The target is a rolling circle replication protein from Bacillota. Its site is mostly helical and rich in charged and polar side chains, with loops also contributing.

Target sequence: MSKYKRKLNIKWLATTKLGIEELAKNTNFGLTSSDFRLMFYLLSKIDEDNQATIPKQTEISDEINISVRKISEGLSRLKQAKIIIKSEEAKTYFINPSFFYTGGAQVLEDKQKYFDEHCEDKPESYTPTADEAELKRQFGDLP

Starting antibody Fv: VH: QVQLVQSGAEVKKPGASVKVSCKASGYTFTNGSIVWVRQAPGQGLEWMGDLIIGVNETFYSENFKGRVTMTRDTSTSTVYMELSSLRSEDTAVYYCARNNLPLIAIDHWGQGTLVTVSS VL: DIQMTQSPSSLSASVGDRVTITCQASQDVSNDLSWYQQKPGKAPKLLIYYADRLADGVPSRFSGSGSGQDYTLTISSLQPEDFATYYCLQLGYLSWTFGQGTKLEIK

This is the structural model for those sequences.
């Protein structure tokens, strides 16, 4: 990681334009509007390993006004859509780096490989086959 | 092709329990949920509960809460429904069915299991 | 629990007739509503999902409409094979509720 860090005390995550376009179309995912709200909730908990640890579902329900049933069904739809997978850690989900990721671009391929290897089905690839020029265009010089 | 195959008919006495199995094939078992619906002779359909396979969460009808337990075995792609403290009014055909979560609908049904409760 | 009131409870119609069956929910179910056909001795079959979307393999004479609390199943031109009992299901809440069913008899 570069010696220089951002001056702002704001935490960030990255996304891909291709991933966002596919999510907006929702052609192949079958997601509901509450699923997108649940997805943003998970993203608010994302850590450096692309994992989100969430509280019990009744607490999520109180925080974002989505019923426990819709949270449970939504987590299952997000898994089926290959946006998340269940991690070995309790109440923890790994988020597909093709859509949202933390860390520098150099670790993106490793995170994507981990996700793909742990999916129950082979996912359709939304990972940009980003060459270095495309990554530089989107994110500037890679760390 | 999606298939849900249920265990065979059962005859039980009041106060006993019954455990019906439902073996799924033809799709990724952890996608979607398995729903249990019963139908007494000459009556309509009654939702008993469902199990969301991929996250292992259950929801039970209040009419059966305390008497019904739904479990899964991912190694055999099988769901079980156990109904305890049986009464004569529990005589019904019991269906397992798949809720297709993206469609928000029950899109495939098992063949049904007749449970007869008589003295 | 959400109550689902299905109307009529039964009806008789002739081949070629247009048939409508309604479901009224006690609360807004936000199109989380599906329609099923059941023939005697058989498991139910999905016809319509998400209020107005036709399930795969279902004839186009079947259609669904409605929103909020009021939903309708329409058969535009009744066929002899449409003799069955029809159910709506709301699945938008913690507990799910079937309508009581509509028995369709063909003259």
């Amino acid at each position: 990681m570069s010696k220089y860090k951002r001056k702002l005390n704001i935490k960030w995550l990255a996304t891909t334009k291709l991933g966002i376009e596919e999510l907006a179309k929702n052609t192949n995912f079958g997601l509901t509007s509450s699923d997108f709200r649940l997805m943003f909730y998970l993203l608010s908990k994302i850590d450096e390993d692309n994992q989100a640890t969430i509280p019990k579902q009744t607490e999520i329900s109180d925080e974002i006004n989505i019923s426990v049933r819709k949270i449970s069904e939504g987590l299952s739809r997000l898994k089926q859509a290959k946006i998340i997978i269940k991690s070995e850690e309790a109440k923890t989900y790994f988020i597909n780096p093709s859509f949202f990721y933390t860390g520098g671009a150099q670790v993106l391929e490793d995170k994507q490989k981990y996700f793909d290897e742990h999916c129950e089905d082979k996912p359709e690839s939304y990972t940009p086959t980003a060459d270095e020029a495309e990554l530089k265009r989107q994110f500037g010089d890679l760390p | 092709q999606v298939q849900l195959v249920q265990s065979g008919a059962e005859v039980k006495k009041p106060g006993a329990s019954v455990k019906v199995s439902c073996k799924a094939s033809g799709y990724t078992f952890t996608n979607g949920s398995i729903v249990w619906v019963r139908q007494a002779p000459g009556q309509g359909l009654e939702w008993m509960g469902d199990l969301i396979i991929g996250v292992n969460e259950t929801f039970y009808s209040e009419n059966f809460k305390g008497r019904v337990t739904m479990t899964r075995d991912t190694s055999t792609s099988t769901v079980y429904m156990e109904l305890s403290s049986l009464r004569s009014e529990d005589t019904a055909v019991y269906y397992c069915a798949r809720n297709n979560l993206p469609l928000i609908a029950i899109d495939h049904w098992g063949q049904g299991t007749l449970v007869t409760v008589s003295s | 629990d959400i109550q689902m009131t299905q109307s009529p409870s039964s009806l008789s119609a002739s081949v070629g007739d247009r048939v409508t069956i309604t479901c009224q929910a006690s609360q807004d179910v936000s199109n989380d509503l599906s329609w099923y056909q059941q023939k005697p001795g058989k498991a139910p079959k999905l016809l319509i999902y998400y209020a107005d979307r036709l399930a795969d393999g279902v004839p186009s004479r079947f259609s669904g409409s409605g929103s909020g609390q009021d939903y309708t199943l329409t058969i535009s031109s009744l066929q002899p094979e449409d003799f069955a009992t029809y159910y709506c299901l709301q699945l938008g809440y913690l507990s799910w509720t079937f309508g009581q069913g509509t028995k369709l008899e063909i003259k």

H: and L: mark the binder's heavy and light chains, each numbered sequentially rather than by an antibody convention; unprefixed residues belong to the target. Every structure and effect on binding here is computed, not measured. Each candidate is compared with its parent, the best design so far.

## Candidate 1

Q: H:Thr30 hydrogen-bonds to Glu120, and H:Val55 rests against Ser72 and Leu75. What happens with arginine in place of H:Thr30 and isoleucine in place of H:Val55?

A: The candidate is expected to be a much weaker binder, so the parent stays. No reliable pose emerges. Either larger side chain might crowd the site, but their effects cannot be separated.

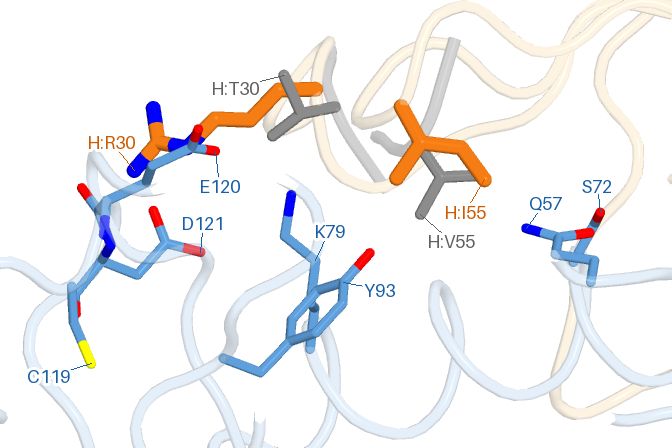
Arginine at H:30 and isoleucine at H:55 on the parent's pose near Ser72, Lys79 and Glu120, with old side chains gray, new ones orange and target residues blue. These views use one predicted model apiece and draw its polar contacts as dashes; some don't hold up in repeat predictions, and the text doesn't count them.

## Candidate 2

Q: H:Gly32 grazes Ser76 and Gln80, while L:Asp32 forms a salt bridge with Lys70. What about leucine in place of H:Gly32 and glycine in place of L:Asp32?

A: The calculation strongly disfavors the pair, which is dropped. The binder's placement becomes uncertain. Glycine cannot form the salt bridge, and leucine may lack room.

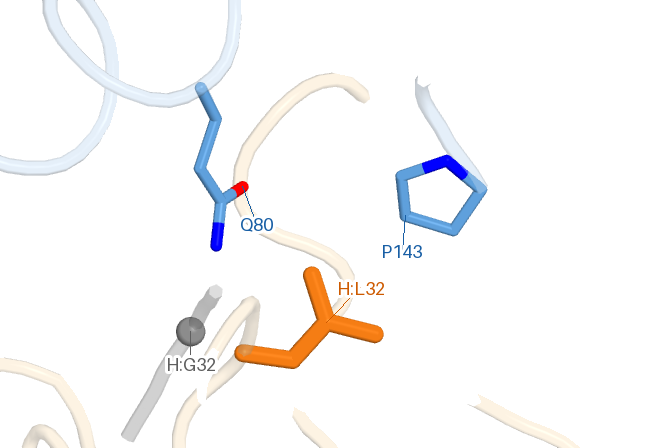
Leucine at H:32, with Gln80 and Pro143.

## Candidate 3

Q: H:Glu57, in CDR-H2, lies against Ser72. How does lysine in place of H:Glu57 fare?

A: It is predicted to be very harmful and is not kept. No trustworthy contacts remain to inspect, but a positive charge plausibly suits this lysine- and arginine-rich helix poorly.

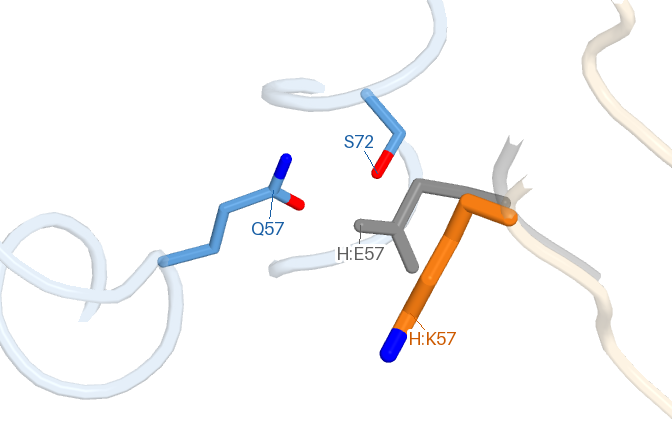
Lysine at H:57 on the parent's pose, with Gln57 and Ser72.

## Candidate 4

Q: H:Phe59, also in CDR-H2, covers Val68, Arg69 and Ser72. What follows from histidine in place of H:Phe59?

A: The modelled interface deteriorates sharply, and phenylalanine stays. The pose is unresolved; a smaller, more polar ring probably covers this patch less well.

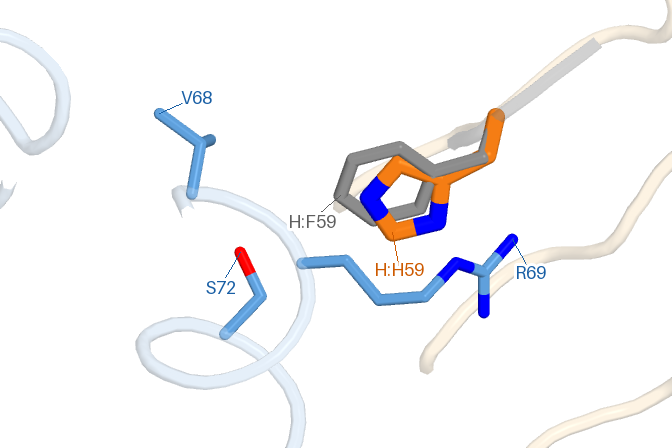
Histidine at H:59 on the parent's pose, with Val68, Arg69 and Ser72.

## Candidate 5

Q: H:Asp50 makes a salt bridge with Arg69 but lies near the like-charged Glu73. The backbone of L:Tyr93 hydrogen-bonds to Arg69. What do glutamine in place of H:Asp50 and aspartate in place of L:Tyr93 do?

A: Together they are expected to hurt badly, and both are discarded. No dependable pose results. Losing the salt bridge may outweigh any relief of repulsion, though the tyrosine change could also be responsible.

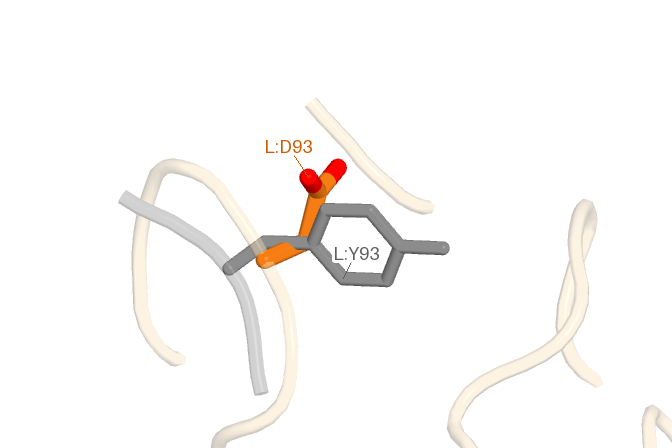
Aspartate at L:93 on the parent's pose, with no target residue close enough to draw.

## Candidate 6

Q: What is the effect of tyrosine in place of H:Phe59, the ring against Val68, Arg69 and Ser72?

A: A far weaker binder is expected, so the parent stands. The complex cannot be modelled with confidence. Tyrosine adds only a hydroxyl, suggesting little tolerance here for extra length or polarity.

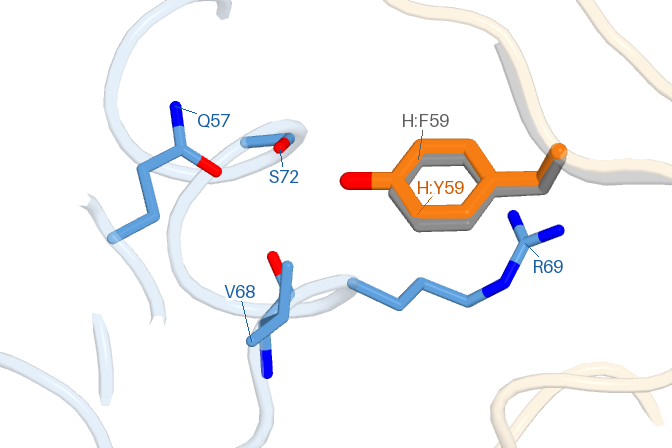
Tyrosine at H:59 on the parent's pose, with Gln57, Val68, Arg69 and Ser72.

## Candidate 7

Q: H:Glu57 touches Ser72. What comes of tyrosine in place of H:Glu57?

A: This change is heavily disfavored by the calculation and set aside. As with lysine, no clear pose forms, hinting that the position needs negative charge, modest size or both.

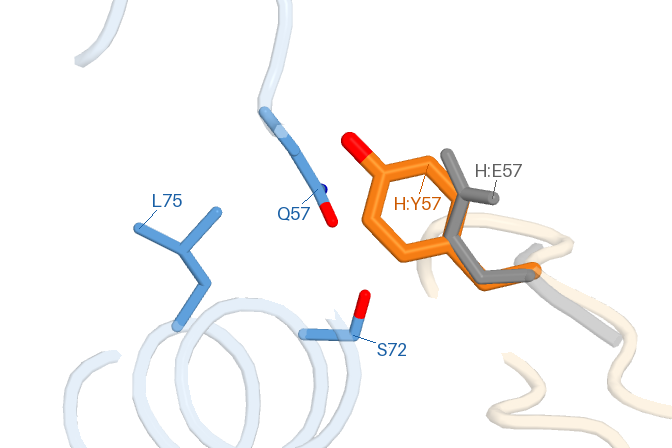
Tyrosine at H:57 on the parent's pose, with Gln57, Ser72 and Leu75.

## Candidate 8

Q: H:Gly32, in CDR-H1, only brushes Ser76 and Gln80. How does aspartate in place of H:Gly32 compare?

A: It is predicted to be harmless but no better, and is not adopted. Aspartate just reaches Gln80, to which H:Asn31 gains a backbone hydrogen bond. However, H:Thr28 loses its contacts with Asp121, and H:Thr30 stops packing against Glu120. These shifts may cancel.

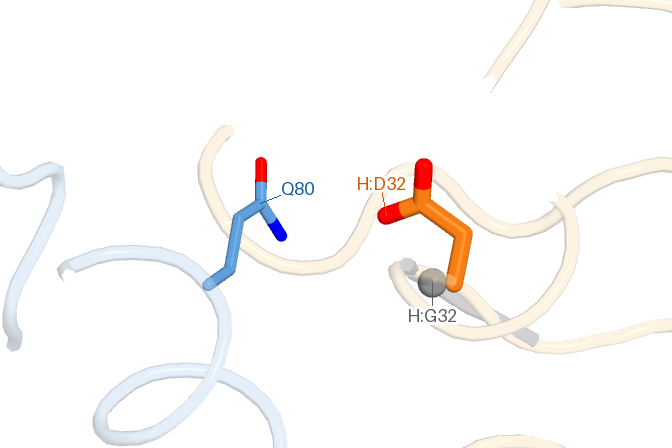
Aspartate at H:32, with Gln80.

## Candidate 9

Q: H:Asn31 sits against Gln80, and L:Asp32 pairs with Lys70. What results from histidine in place of H:Asn31 and phenylalanine in place of L:Asp32?

A: The modelled interface deteriorates severely, so neither change is kept. No credible pose is found. As in candidate 2, the acid facing Lys70 is gone, a plausible cause that neither candidate isolates.

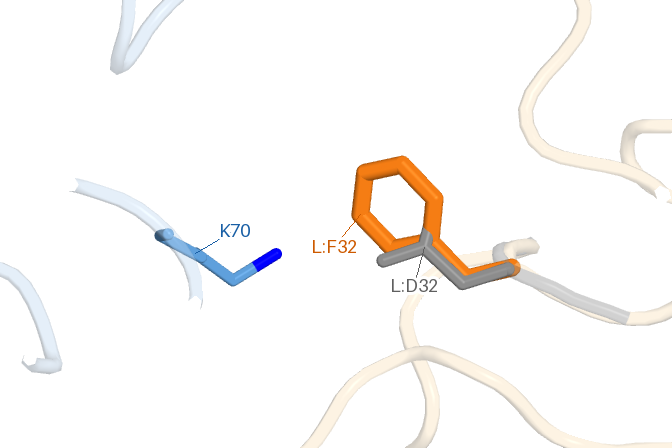
Phenylalanine at L:32 on the parent's pose, with Lys70.

## Candidate 10

Q: L:Trp96, in CDR-L3, leans on Arg69. What happens with phenylalanine in place of L:Trp96?

A: The change is predicted to be helpful, and this candidate becomes the parent. Phenylalanine still lies against Arg69. The smaller ring may fit more comfortably, but the contacts alone do not explain the gain.

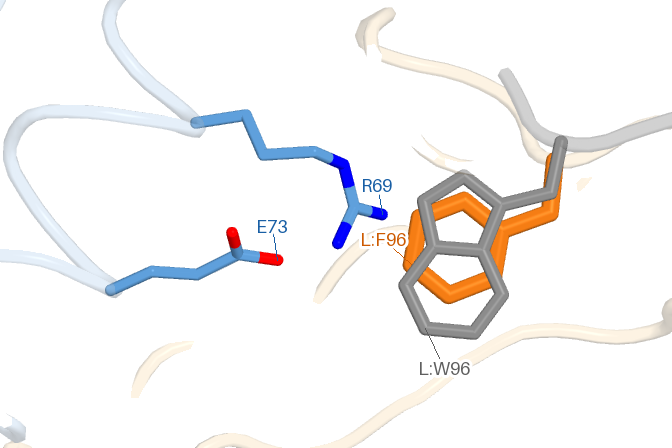
Phenylalanine at L:96, with Arg69 and Glu73.

## Candidate 11

Q: H:Glu57 contacts Ser72, and L:Asp32 bridges to Lys70. What about aspartate in place of H:Glu57 and glutamate in place of L:Asp32?

A: The modelled interface improves, and both changes are carried forward. H:Asp57 still touches Ser72 and now hydrogen-bonds to it and to the target's Gln57, while L:Glu32 keeps the salt bridge. The shorter acid at H:57 may position its carboxylate better, although neither change can take sole credit.

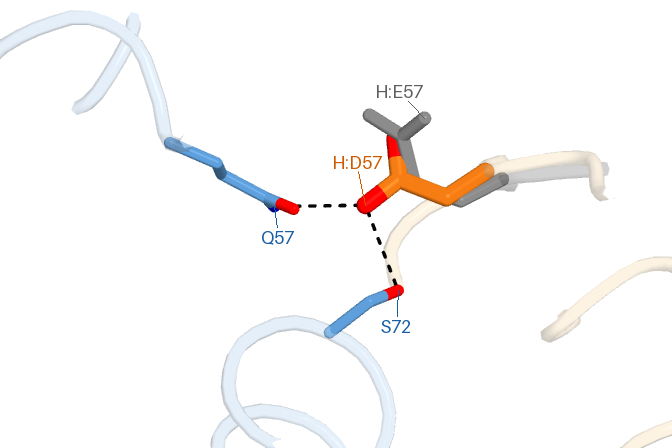
Aspartate at H:57, with Gln57 and Ser72.

## Candidate 12

Q: In this parent, H:Thr28 skims Glu120 and Asp121, and H:Thr30 hydrogen-bonds to Glu120. What do histidine in place of H:Thr28 and arginine in place of H:Thr30 do?

A: Predicted binding is about the same, so the parent stays. Histidine settles against Asp121 and arginine against Glu120, perhaps offsetting the lost hydrogen bond. Tolerance of arginine casts suspicion on the isoleucine in candidate 1, though the backgrounds differ.

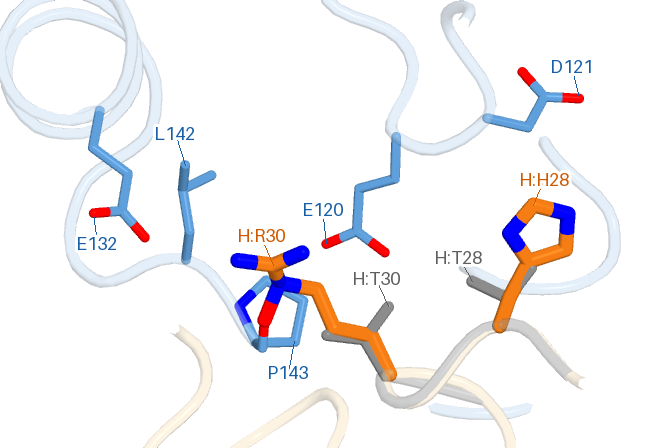
Histidine at H:28 and arginine at H:30 near Glu120 and Asp121, with the parent laid onto the new pose.

## Candidate 13

Q: L:Val29, in CDR-L1, has no consistent contact with the target. How does isoleucine in place of L:Val29 fare?

A: It is expected neither to help nor to hurt, and valine stays. Isoleucine finds no steady partner either, which probably explains the indifference.

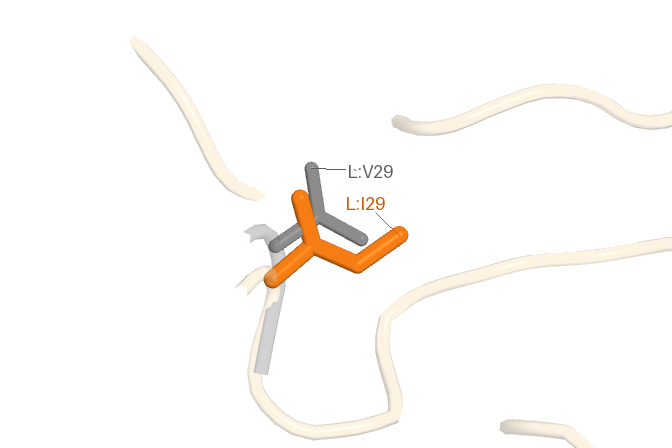
Isoleucine at L:29, with no target residue close enough to draw.

## Candidate 14

Q: H:Thr30 hydrogen-bonds to Glu120, and L:Ser95 lightly touches Arg69. What follows from proline in place of H:Thr30 and aspartate in place of L:Ser95?

A: The calculation has no real preference, so the parent remains. Proline rests against Glu120, while aspartate makes no lasting contact. L:Tyr93 moves its backbone hydrogen bond from Arg69 to Ser67 and gains packing against Lys70, apparently an even trade.

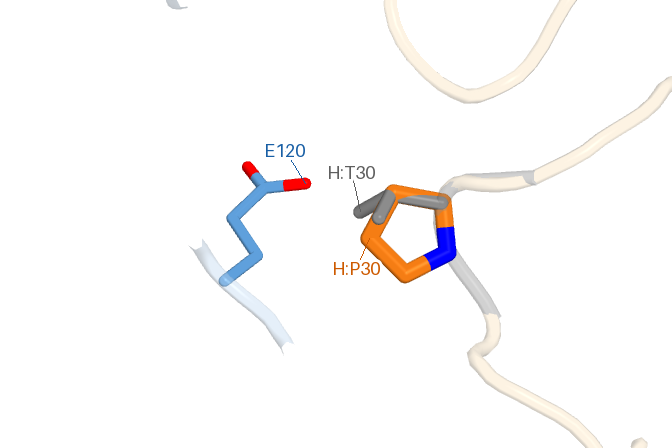
Proline at H:30, with Glu120.

## Candidate 15

Q: H:Pro102, in CDR-H3, nestles against Gly30 and Gln80. What is the effect of lysine in place of H:Pro102?

A: It is predicted to be neutral and is not retained. Lysine preserves both contacts and adds a hydrogen bond to the backbone of Asn28. Losing proline's rigidity may offset that bond.

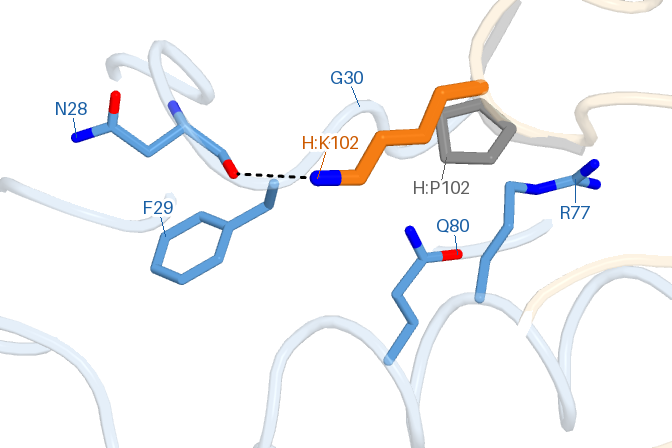
Lysine at H:102, with Asn28, Gly30 and Gln80.

## Candidate 16

Q: H:Phe59 still meets Val68, Arg69 and Ser72. What comes of leucine in place of H:Phe59?

A: Leucine is expected to hurt greatly and is rejected. No convincing pose emerges. Taken with histidine and tyrosine, this suggests that the patch needs both the flat shape and the nonpolar character of phenylalanine.

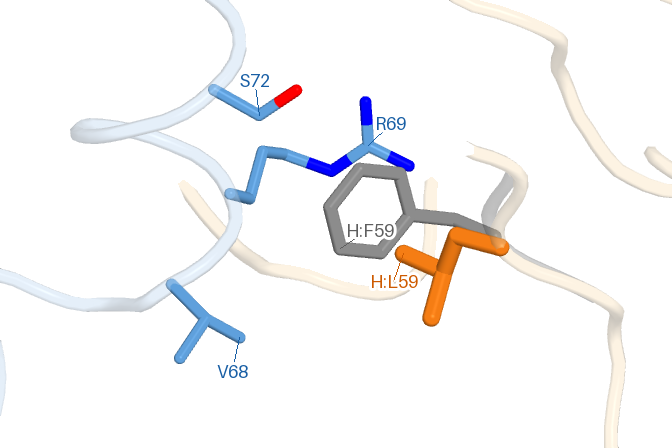
Leucine at H:59 on the parent's pose, with Val68, Arg69 and Ser72.

## What the target wants

The best design is candidate 11, which carries L:Phe96, H:Asp57 and L:Glu32 and is expected to be a much stronger binder than the starting Fv.

Final sequence: VH: QVQLVQSGAEVKKPGASVKVSCKASGYTFTNGSIVWVRQAPGQGLEWMGDLIIGVNDTFYSENFKGRVTMTRDTSTSTVYMELSSLRSEDTAVYYCARNNLPLIAIDHWGQGTLVTVSS VL: DIQMTQSPSSLSASVGDRVTITCQASQDVSNELSWYQQKPGKAPKLLIYYADRLADGVPSRFSGSGSGQDYTLTISSLQPEDFATYYCLQLGYLSFTFGQGTKLEIK

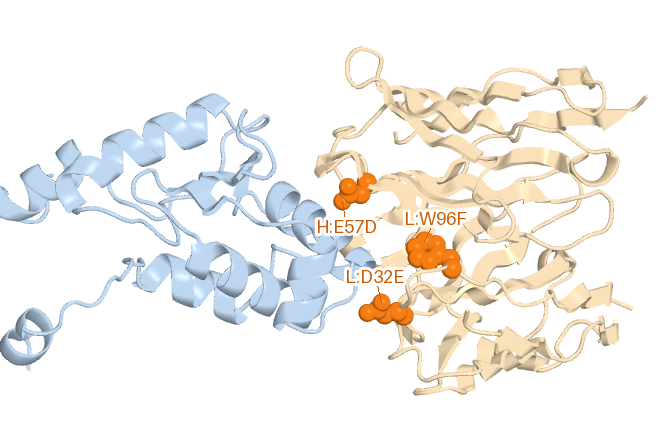
The whole final complex, with the target pale blue, the binder pale orange and side chains that differ from the start as orange spheres.

The predictions favor a binder that surrounds Arg69, with phenylalanine at H:59 and L:96, a salt bridge from H:Asp50, and backbone hydrogen bonds from L:Tyr93 and L:Leu94. They also favor a pair of acids: aspartate at H:57 facing Gln57 and Ser72, together with glutamate at L:32 facing Lys70. H:Ile52, H:Val55 and H:Leu101 supply nonpolar packing along the helix, and the H:Gly54 backbone bonds to Lys79, though none of these is varied alone.

The calculation disfavors histidine, tyrosine or leucine at H:59, and lysine or tyrosine at H:57. Removing the acid at H:50 or L:32, or enlarging H:Val55, also looks risky, on the evidence of paired changes only. H:28, H:30, H:32, H:102, L:29 and L:95 accept some substitutions without predicted gain, even where new contacts appear.